The target is the protein component of ribonuclease P from Verrucomicrobium: MRFPAARRLRSASEFGRVRTEGTTYPGRYVVLGVLRAGEEAPWRSGLITSRKVGGAVQRNLVRRRLREILRATPLAPGVWLVVIARWKAAGATFDELRTDFQKVAKRAGVLVRENPPAQIQAQAQTRVVREEE

The starting binder is a 117-residue nanobody: QVQLAESGGGLVQPGGSLRLSCSASGGDTDFWYAGWYRQAPGKQRELVASIASGIRGYTNYADSVKGRFTISRDNVEKRVYLEMNNLKPEDTAVYYCNAIDLYGEYWGQGTQVTVSS

Here is the predicted structure of the unmutated complex.
């Protein structure tokens, strides 16, 4: 299943806000733009896949892989995330793409933080806060 | 369409310095990301340095150039610079400017840097 439409960033103005008001974190296969939208609301995301990634088949493969990676990756609430596929993305294995995404996402602070033993973990889930960089 | 042009390459002795410049023209030049890559004969193109958009201009450097190279940008003139100090023969390569905007990823034609006695 694909992401619900409510979780997608779509307009140029939304992407523009992330670029100008947020912070951009580059990786080998992806670039991540991150904006803290200010709420504990569900995260939102958008994908940019340029013609340099390849033809339509290659772009669709990269888009499907990145959507699957996003679905499988717990992201912090209130984050607007723009994922930009780099020119090398179509030549990466799925694991390479996922590993690169996870490294950049961790550096950007957009992952849900894993907590210590269960008694602390329950409390931390109500207190996830991301500081401005 | 956005066009990127590099300048400042050349021949230099080991220990010398060069400053590369990348200019952007055409289209909307509001970039998410800009950077310098290099490619030596027989090798893959590799990241040298990058600078990202946003409140902070987050910079990143290849380990082999940290402390020797500095990336910067001029948002008014739409230029990206690479200051290269203490150059070594292994820095010899074609250097490419790279940028990413909302519509795509762009590359310049490259400028040759040769470090030799």
């Amino acid at each position: 299943m694909r992401f619900p439409a409510a979780r997608r960033l779509r307009s140029a103005s939304e992407f523009g806000r992330v670029r100008t008001e947020g912070t951009t974190y580059p990786g080998r296969y992806v670039v991540l733009g991150v904006l803290r939208a200010g709420e504990e609301a569900p995260w939102r995301s958008g994908l940019i896949t340029s013609r340099k990634v390849g033809g339509a088949v290659q772009r669709n493969l990269v888009r499907r892989r990145l959507r699957e990676i996003l679905r499988a990756t717990p992201l912090a609430p209130g984050v607007w995330l723009v994922v930009i596929a780099r020119w090398k993305a179509a030549g990466a294995t799925f694991d390479e793409l996922r590993t690169d995404f996870q490294k950049v996402a961790k550096r950007a602070g957009v992952l849900v933080r894993e907590n210590p033993p269960a008694q602390i973990q329950a409390q931390a889930q109500t207190r996830v806060v991301r500081e401005e960089e | 369409q956005v066009q990127l042009a590099e300048s400042g390459g050349g021949l230099v002795q080991p220990g010398g310095s060069l400053r590369l410049s990348c200019s952007a023209s055409g289209g909307d030049t509001d970039f998410w990301y800009a950077g310098w890559y290099r490619q030596a004969p027989g090798k893959q193109r590799e990241l040298v340095a990058s600078i990202a958009s946003g409140i902070r201009g987050y910079t990143n450097y290849a380990d082999s150039v940290k402390g020797r190279f500095t990336i910067s940008r001029d948002n008014v003139e739409k230029r990206v610079y690479l200051e290269m100090n203490n150059l070594k023969p292994e820095d010899t390569a074609v250097y490419y400017c790279n940028a990413i905007d909302l519509y795509g990823e762009y590359w310049g034609q490259g400028t040759q840097v040769t470090v030799s006695s």

The site combines a target helix carrying Phe15, Val18 and Arg19, neighboring strands that include Thr24, Ile48 and Ile84, and a loop bearing Arg86 and Trp87. The nanobody's Trp32, in CDR1, lies between helix and strands. CDR2 runs past target Gly22 and Thr24, while CDR3 and part of the framework meet the Arg86 loop. Numbering is sequential along each chain.

All the structures here are modeled, so every effect on binding is a prediction rather than a measurement. Each round makes one mutation in the incumbent, the best design so far.

Round 1 changes Glu105 to Phe in CDR3. Taken on its own, this is predicted to strongly disfavor binding. The glutamate forms a salt bridge with target Arg86, hydrogen bonds to the backbone of Trp87, and rests against Trp87 and Lys52. A phenyl ring can make neither polar interaction, which may be why the variant finds no reliable binding pose. Glu105 stays.

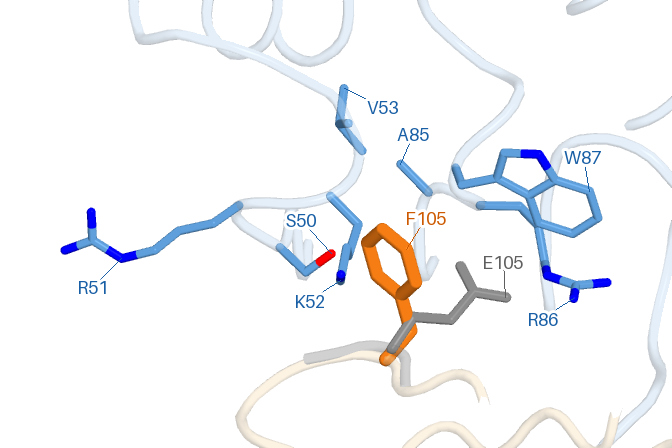
Glu105 to Phe, overlaid on the earlier pose near target Lys52, Arg86 and Trp87, with the old side chain gray, the new one orange and the target blue. These views use one predicted model apiece and draw its polar contacts as dashes; the text follows the consensus of the predictions, so the two can differ.

Round 2 tries Asn98 to Asp, also in CDR3. The way I read the prediction, it is a non-event for binding. The hydrogen bond to target Arg86 becomes a salt bridge, and binder Asp30 and Leu102 pick up contacts with Arg19. Perhaps the cost of stripping water from a charged group cancels the extra attraction. The incumbent keeps Asn98.

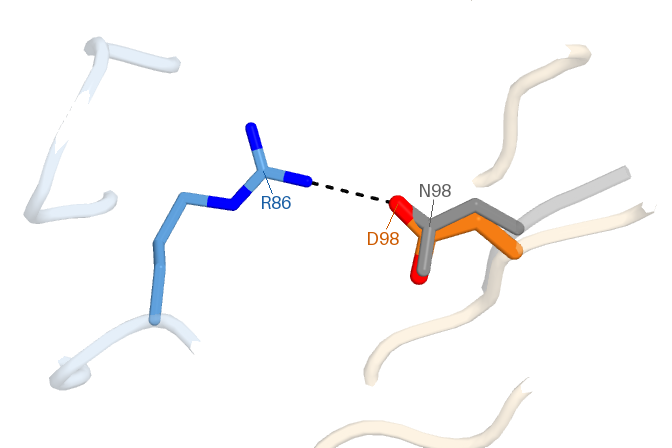
Asn98 to Asp beside target Arg86.

Round 3 takes CDR1's Tyr33 to Gly. With glycine in place, the binder is expected to fall far short of the incumbent. The tyrosine packs against target Pro26 and Arg86, and without it the model cannot settle on a pose. Glycine plausibly leaves a gap there and loosens the loop that holds Trp32. The mutation is dropped.

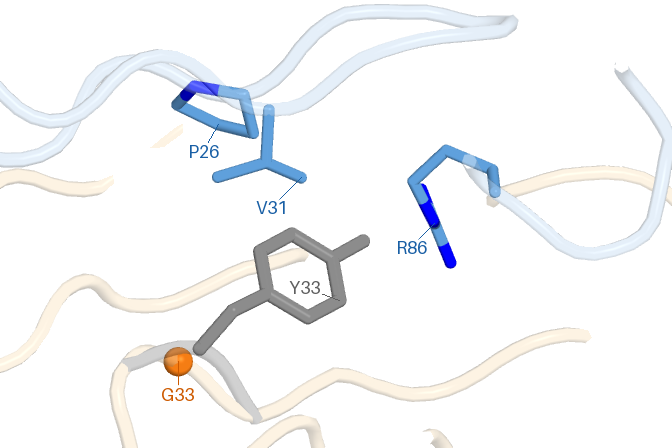
Tyr33 to Gly, overlaid on the earlier pose near target Pro26, Val31 and Arg86.

Round 4 changes Arg56 to Ile in CDR2. In predicted affinity, this improves on the incumbent. The arginine has no consistent target contact, and the isoleucine only grazes Thr23. The gains come elsewhere: the backbone of binder Ser53 adds a hydrogen bond to target Thr24, and framework Asn60 meets target Arg130. Shedding a positive charge may help against such an arginine-rich protein, though the direct contacts do not establish that. Ile56 is carried forward.

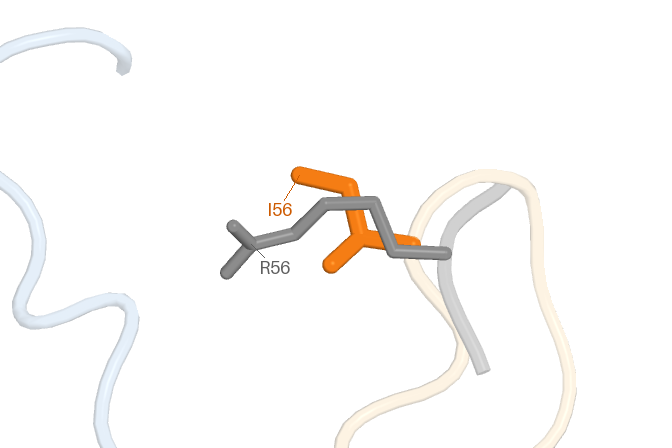
Arg56 to Ile, with the old binder overlaid on the new pose and no target residue near enough to draw.

Round 5 swaps Leu102 to Trp in CDR3. Against the target, the modeled variant performs much worse than the incumbent. Leucine sits against target Phe15 and Ile48, whereas the tryptophan version has no dependable pose. The likely problem is size, since an indole needs far more room than a leucine even on a hydrophobic surface. Leu102 remains.

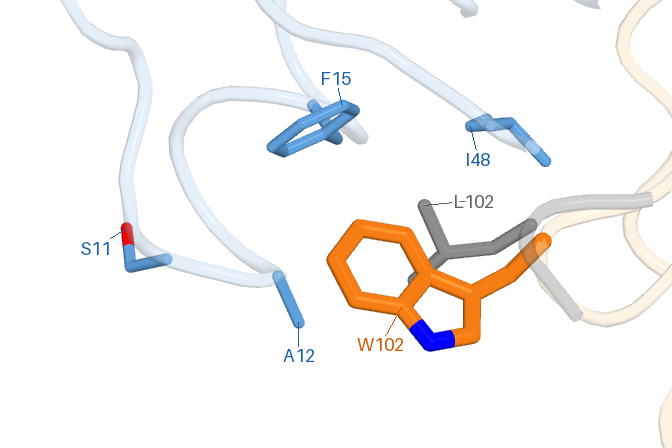
Leu102 to Trp near target Ala12, Phe15 and Ile48.

Round 6 takes CDR2's Gly57 to Ile. By itself, the mutation appears to favor predicted binding. Neither residue holds a steady contact with the target, so the effect is presumably indirect. Binder Ser53 gains a backbone-to-backbone hydrogen bond with target Thr24. Glycine is flexible and isoleucine prefers an extended backbone, so the swap may steady CDR2 in a shape that suits the target's strand. The incumbent now carries Ile56 and Ile57.

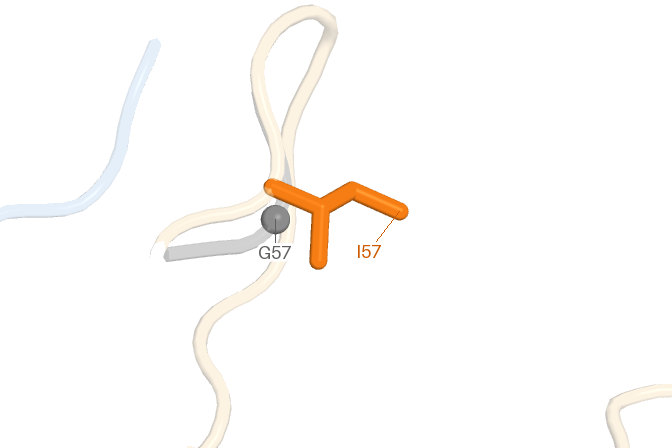
Gly57 to Ile, with no target residue within drawing range.

Round 7 tries Ile55 to Arg in the same loop. As I see it, computed binding neither gains nor loses. Both residues lean on target Glu21 and hydrogen bond to Gly22 through the backbone. The arginine variant adds a backbone bond to Thr20, along with framework contacts to target Arg130 and Glu133, to no net benefit. This position seems to work mainly through its backbone, and Ile55 stays.

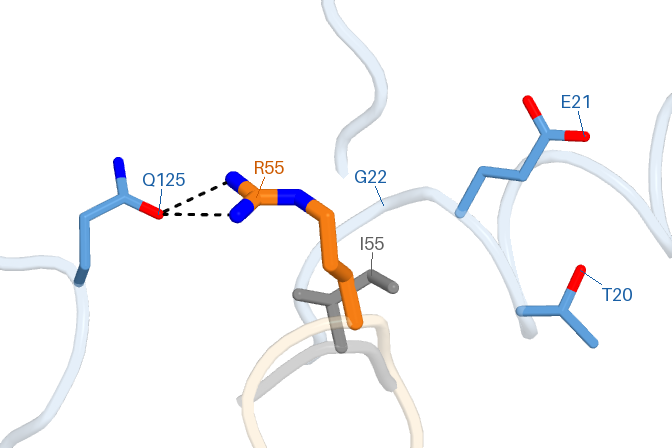
Ile55 to Arg alongside target Thr20, Glu21 and Gly22.

Round 8 changes Leu102 to Val. With valine in place, the binder is predicted to match the incumbent. The shorter side chain still reaches target Ile48 but loses Phe15. Set beside the tryptophan result, this suggests that the position tolerates a little empty space much better than extra bulk. Leucine is retained.

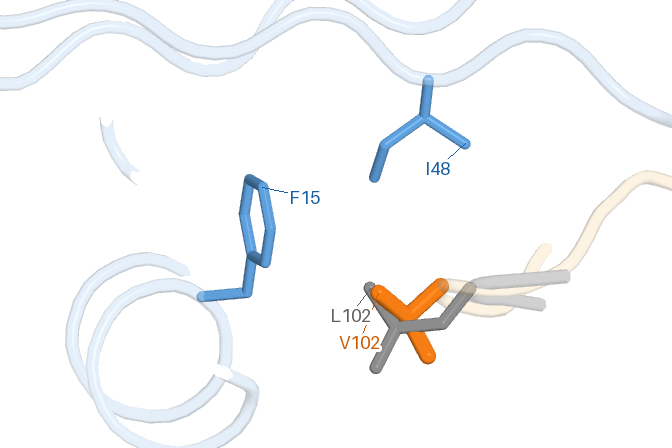
Leu102 to Val near target Phe15 and Ile48.

Round 9 takes Gly104 to Asp in CDR3. Expected affinity rises above the incumbent's. Glycine only brushes target Ser50. Aspartate hydrogen bonds to that serine and to the backbone of Arg51, and also packs and forms a salt bridge with Arg51. A small polar side chain seems to suit this spot, and replacing glycine may also stiffen the loop.

Contacts shift around target Arg19 too. Binder Asp28 takes over the salt bridge from Asp30, which now makes a backbone hydrogen bond instead. Leu102 gains packing on Arg19, and Gly54 loses its backbone bond to it. With so much moving, no single contact can claim the gain. Asp104 joins the incumbent.

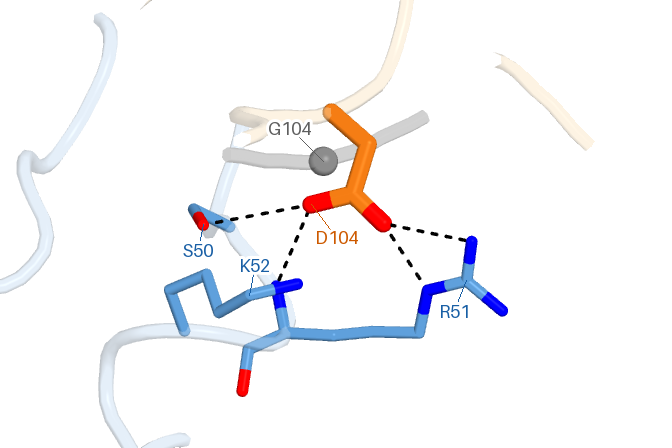
Gly104 to Asp beside target Ser50, Arg51 and Lys52.

Round 10 changes Gly54 to Ser in CDR2. This variant is predicted to perform far worse against the target than the incumbent. The glycine lies lightly against target Arg19, Thr20, Gly22 and Thr23. Serine packs on Thr23, but neighboring Ser53 loses hydrogen bonds to the backbones of Arg19 and Thr24, and binder Trp32 loses Phe15. Even a small side chain seems enough to push this close-fitting loop out of position. Gly54 is kept.

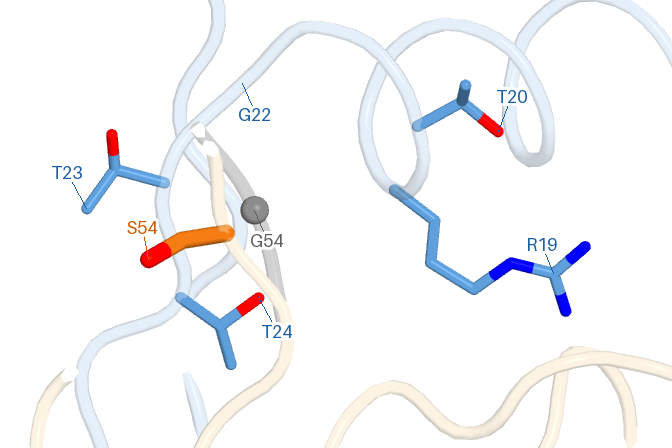
Gly54 to Ser among target Arg19, Thr20, Gly22, Thr23 and Thr24.

Round 11 tries Tyr103 to Arg in CDR3. Taken alone, it looks neutral for modeled binding. Tyrosine skims target Ala12 and Ile48, and arginine skims only Ile48. Neither does much at the interface, which probably explains why such different chemistry passes unnoticed. The incumbent is unchanged.

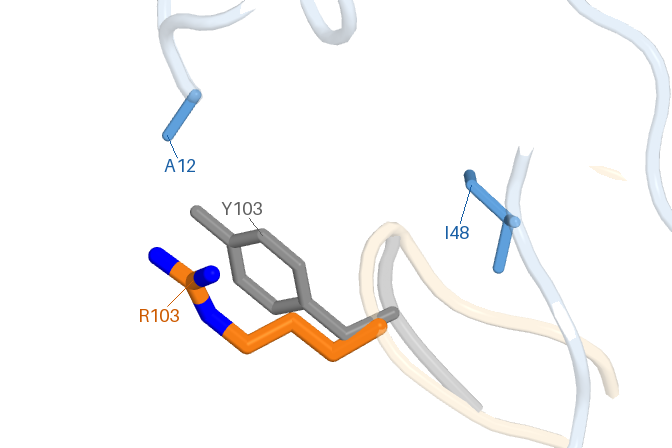
Tyr103 to Arg near target Ala12 and Ile48.

Round 12 takes Ile100 to Thr, again in CDR3. To my eye, the prediction is a heavy loss for binding. Isoleucine packs on target Ile84 and Arg86, and the threonine variant yields no convincing pose. Threonine branches the same way but is smaller and carries a hydroxyl, so I infer that this spot needs a well-fitting nonpolar side chain. Ile100 stays.

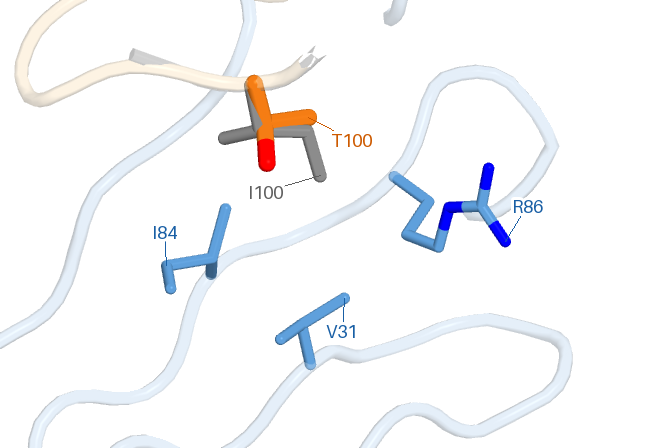
Ile100 to Thr near target Val31, Ile84 and Arg86.

Round 13 changes Phe31 to Pro in CDR1. With proline there, the binder is expected to run level with the incumbent. Both residues make only glancing contact with target Arg19. The ring apparently contributes little, and the loop seems able to accept proline's constrained backbone. The mutation is not adopted.

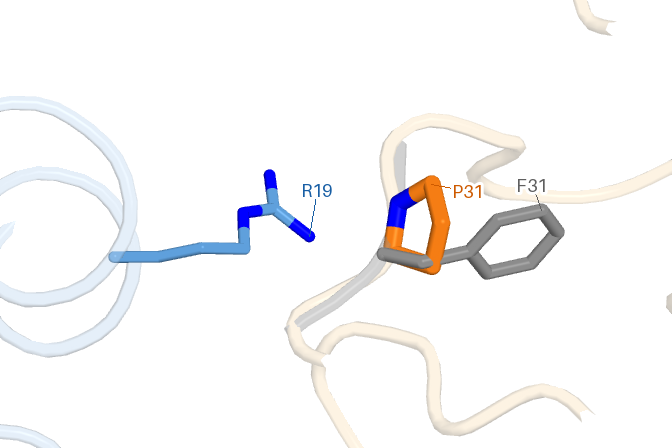
Phe31 to Pro next to target Arg19.

Round 14 tries Asp104 to Asn. Predicted affinity shows no real departure from the incumbent. That is surprising, because asparagine gives up the salt bridge and hydrogen bonds and only brushes target Ser50 and Arg51, while binder Tyr103 gains packing on Ile48. Either that packing compensates, or the benefit in round 9 owes more to replacing glycine than to adding charge. Asp104 remains, but its salt bridge does not look essential.

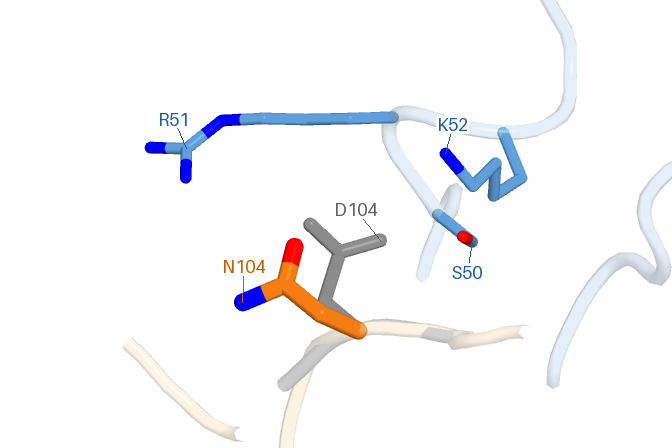
Asp104 to Asn beside target Ser50, Arg51 and Lys52.

Round 15 takes Tyr33 to Pro. Against the target, the variant is computed to do much worse than the incumbent. By now the tyrosine packs on and hydrogen bonds to target Glu131, in addition to its Pro26 and Arg86 contacts. Proline, like glycine, leaves no trustworthy pose. Both remove the ring and hydroxyl, but both also alter backbone behavior, so the two causes cannot be separated. Tyr33 is retained.

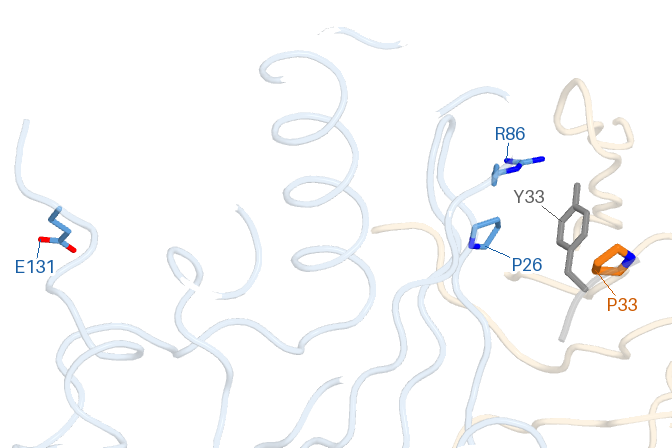
Tyr33 to Pro near target Pro26, Arg86 and Glu131.

Round 16 changes Glu105 to Lys. On its own, this is predicted to weigh heavily against binding. A positive charge replaces the carboxylate that pairs with target Arg86 and accepts a hydrogen bond from the Trp87 backbone, and no stable pose emerges. Repulsion may contribute, but uncharged phenylalanine also fares badly, so loss of the carboxylate is the simpler shared explanation. Glu105 stays.

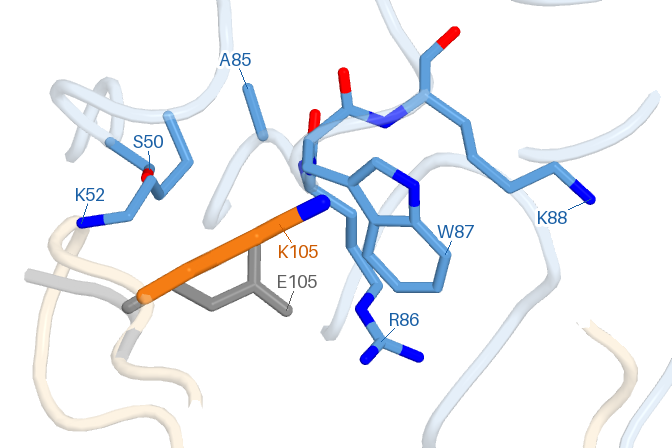
Glu105 to Lys, overlaid on the earlier pose near target Lys52, Arg86, Trp87 and Lys88.

Round 17 takes the binder's own Ser50 to Arg in CDR2. The way I see it, this is a large loss for predicted binding. Serine hydrogen bonds to target Glu131, so arginine might seem a natural partner, yet the model cannot place the variant with any confidence. The long, positive side chain may crowd the space near target Pro26 and Arg86. The serine is kept.

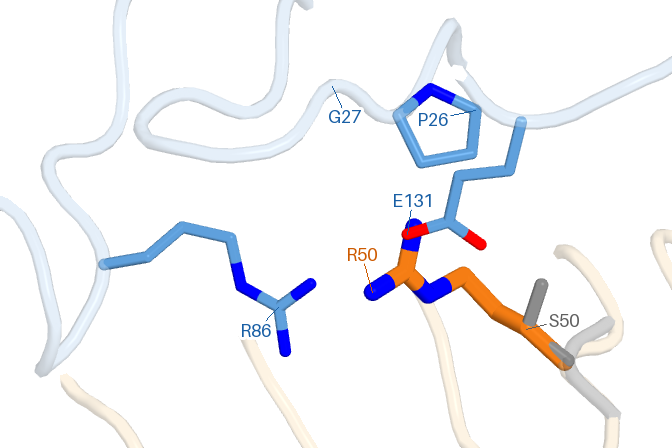
Binder Ser50 to Arg, overlaid on the earlier pose near target Pro26, Gly27, Arg86 and Glu131.

The best design overall combines Arg56 to Ile, Gly57 to Ile and Gly104 to Asp: QVQLAESGGGLVQPGGSLRLSCSASGGDTDFWYAGWYRQAPGKQRELVASIASGIIIYTNYADSVKGRFTISRDNVEKRVYLEMNNLKPEDTAVYYCNAIDLYDEYWGQGTQVTVSS

Its interface is modeled with confidence, and it is predicted to bind far better than the start. It also engages a stretch near the target's C-terminus. Binder Ile55, Ile57 and Thr59 make backbone hydrogen bonds along target Gln125, Arg127 and Val129, much as paired strands do. Ile56 and Tyr58 pack on Arg127, and framework Asp63 forms a salt bridge with Arg130, although binder Lys66 brings a like charge close by.

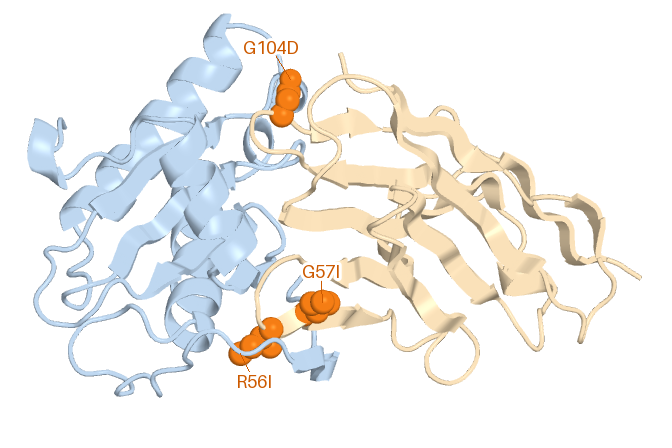
The final complex, with the target pale blue, the binder pale orange and the side chains that differ from the start as orange spheres.

What the predictions favor, then, is a binder built around target Arg86, with an acidic side chain at binder position 105, tyrosine at 33, a hydrophobic isoleucine at 100, and asparagine or aspartate at 98. Trp32 covers the hydrophobic patch around target Phe15, Val18 and Ile84, though no round tests it. Position 102 suits a modest aliphatic residue, and 104 prefers aspartate or asparagine to glycine. In CDR2, the models favor a small serine at 50, glycine at 54 to preserve Ser53's hydrogen bonds, and isoleucines at 56 and 57. Positions 31, 55 and 103 each tolerate a very different side chain.

The changes to avoid, by these predictions, are extra bulk at 50, 54 or 102, a smaller polar residue at 100, glycine or proline at 33, and loss of the negative charge at 105.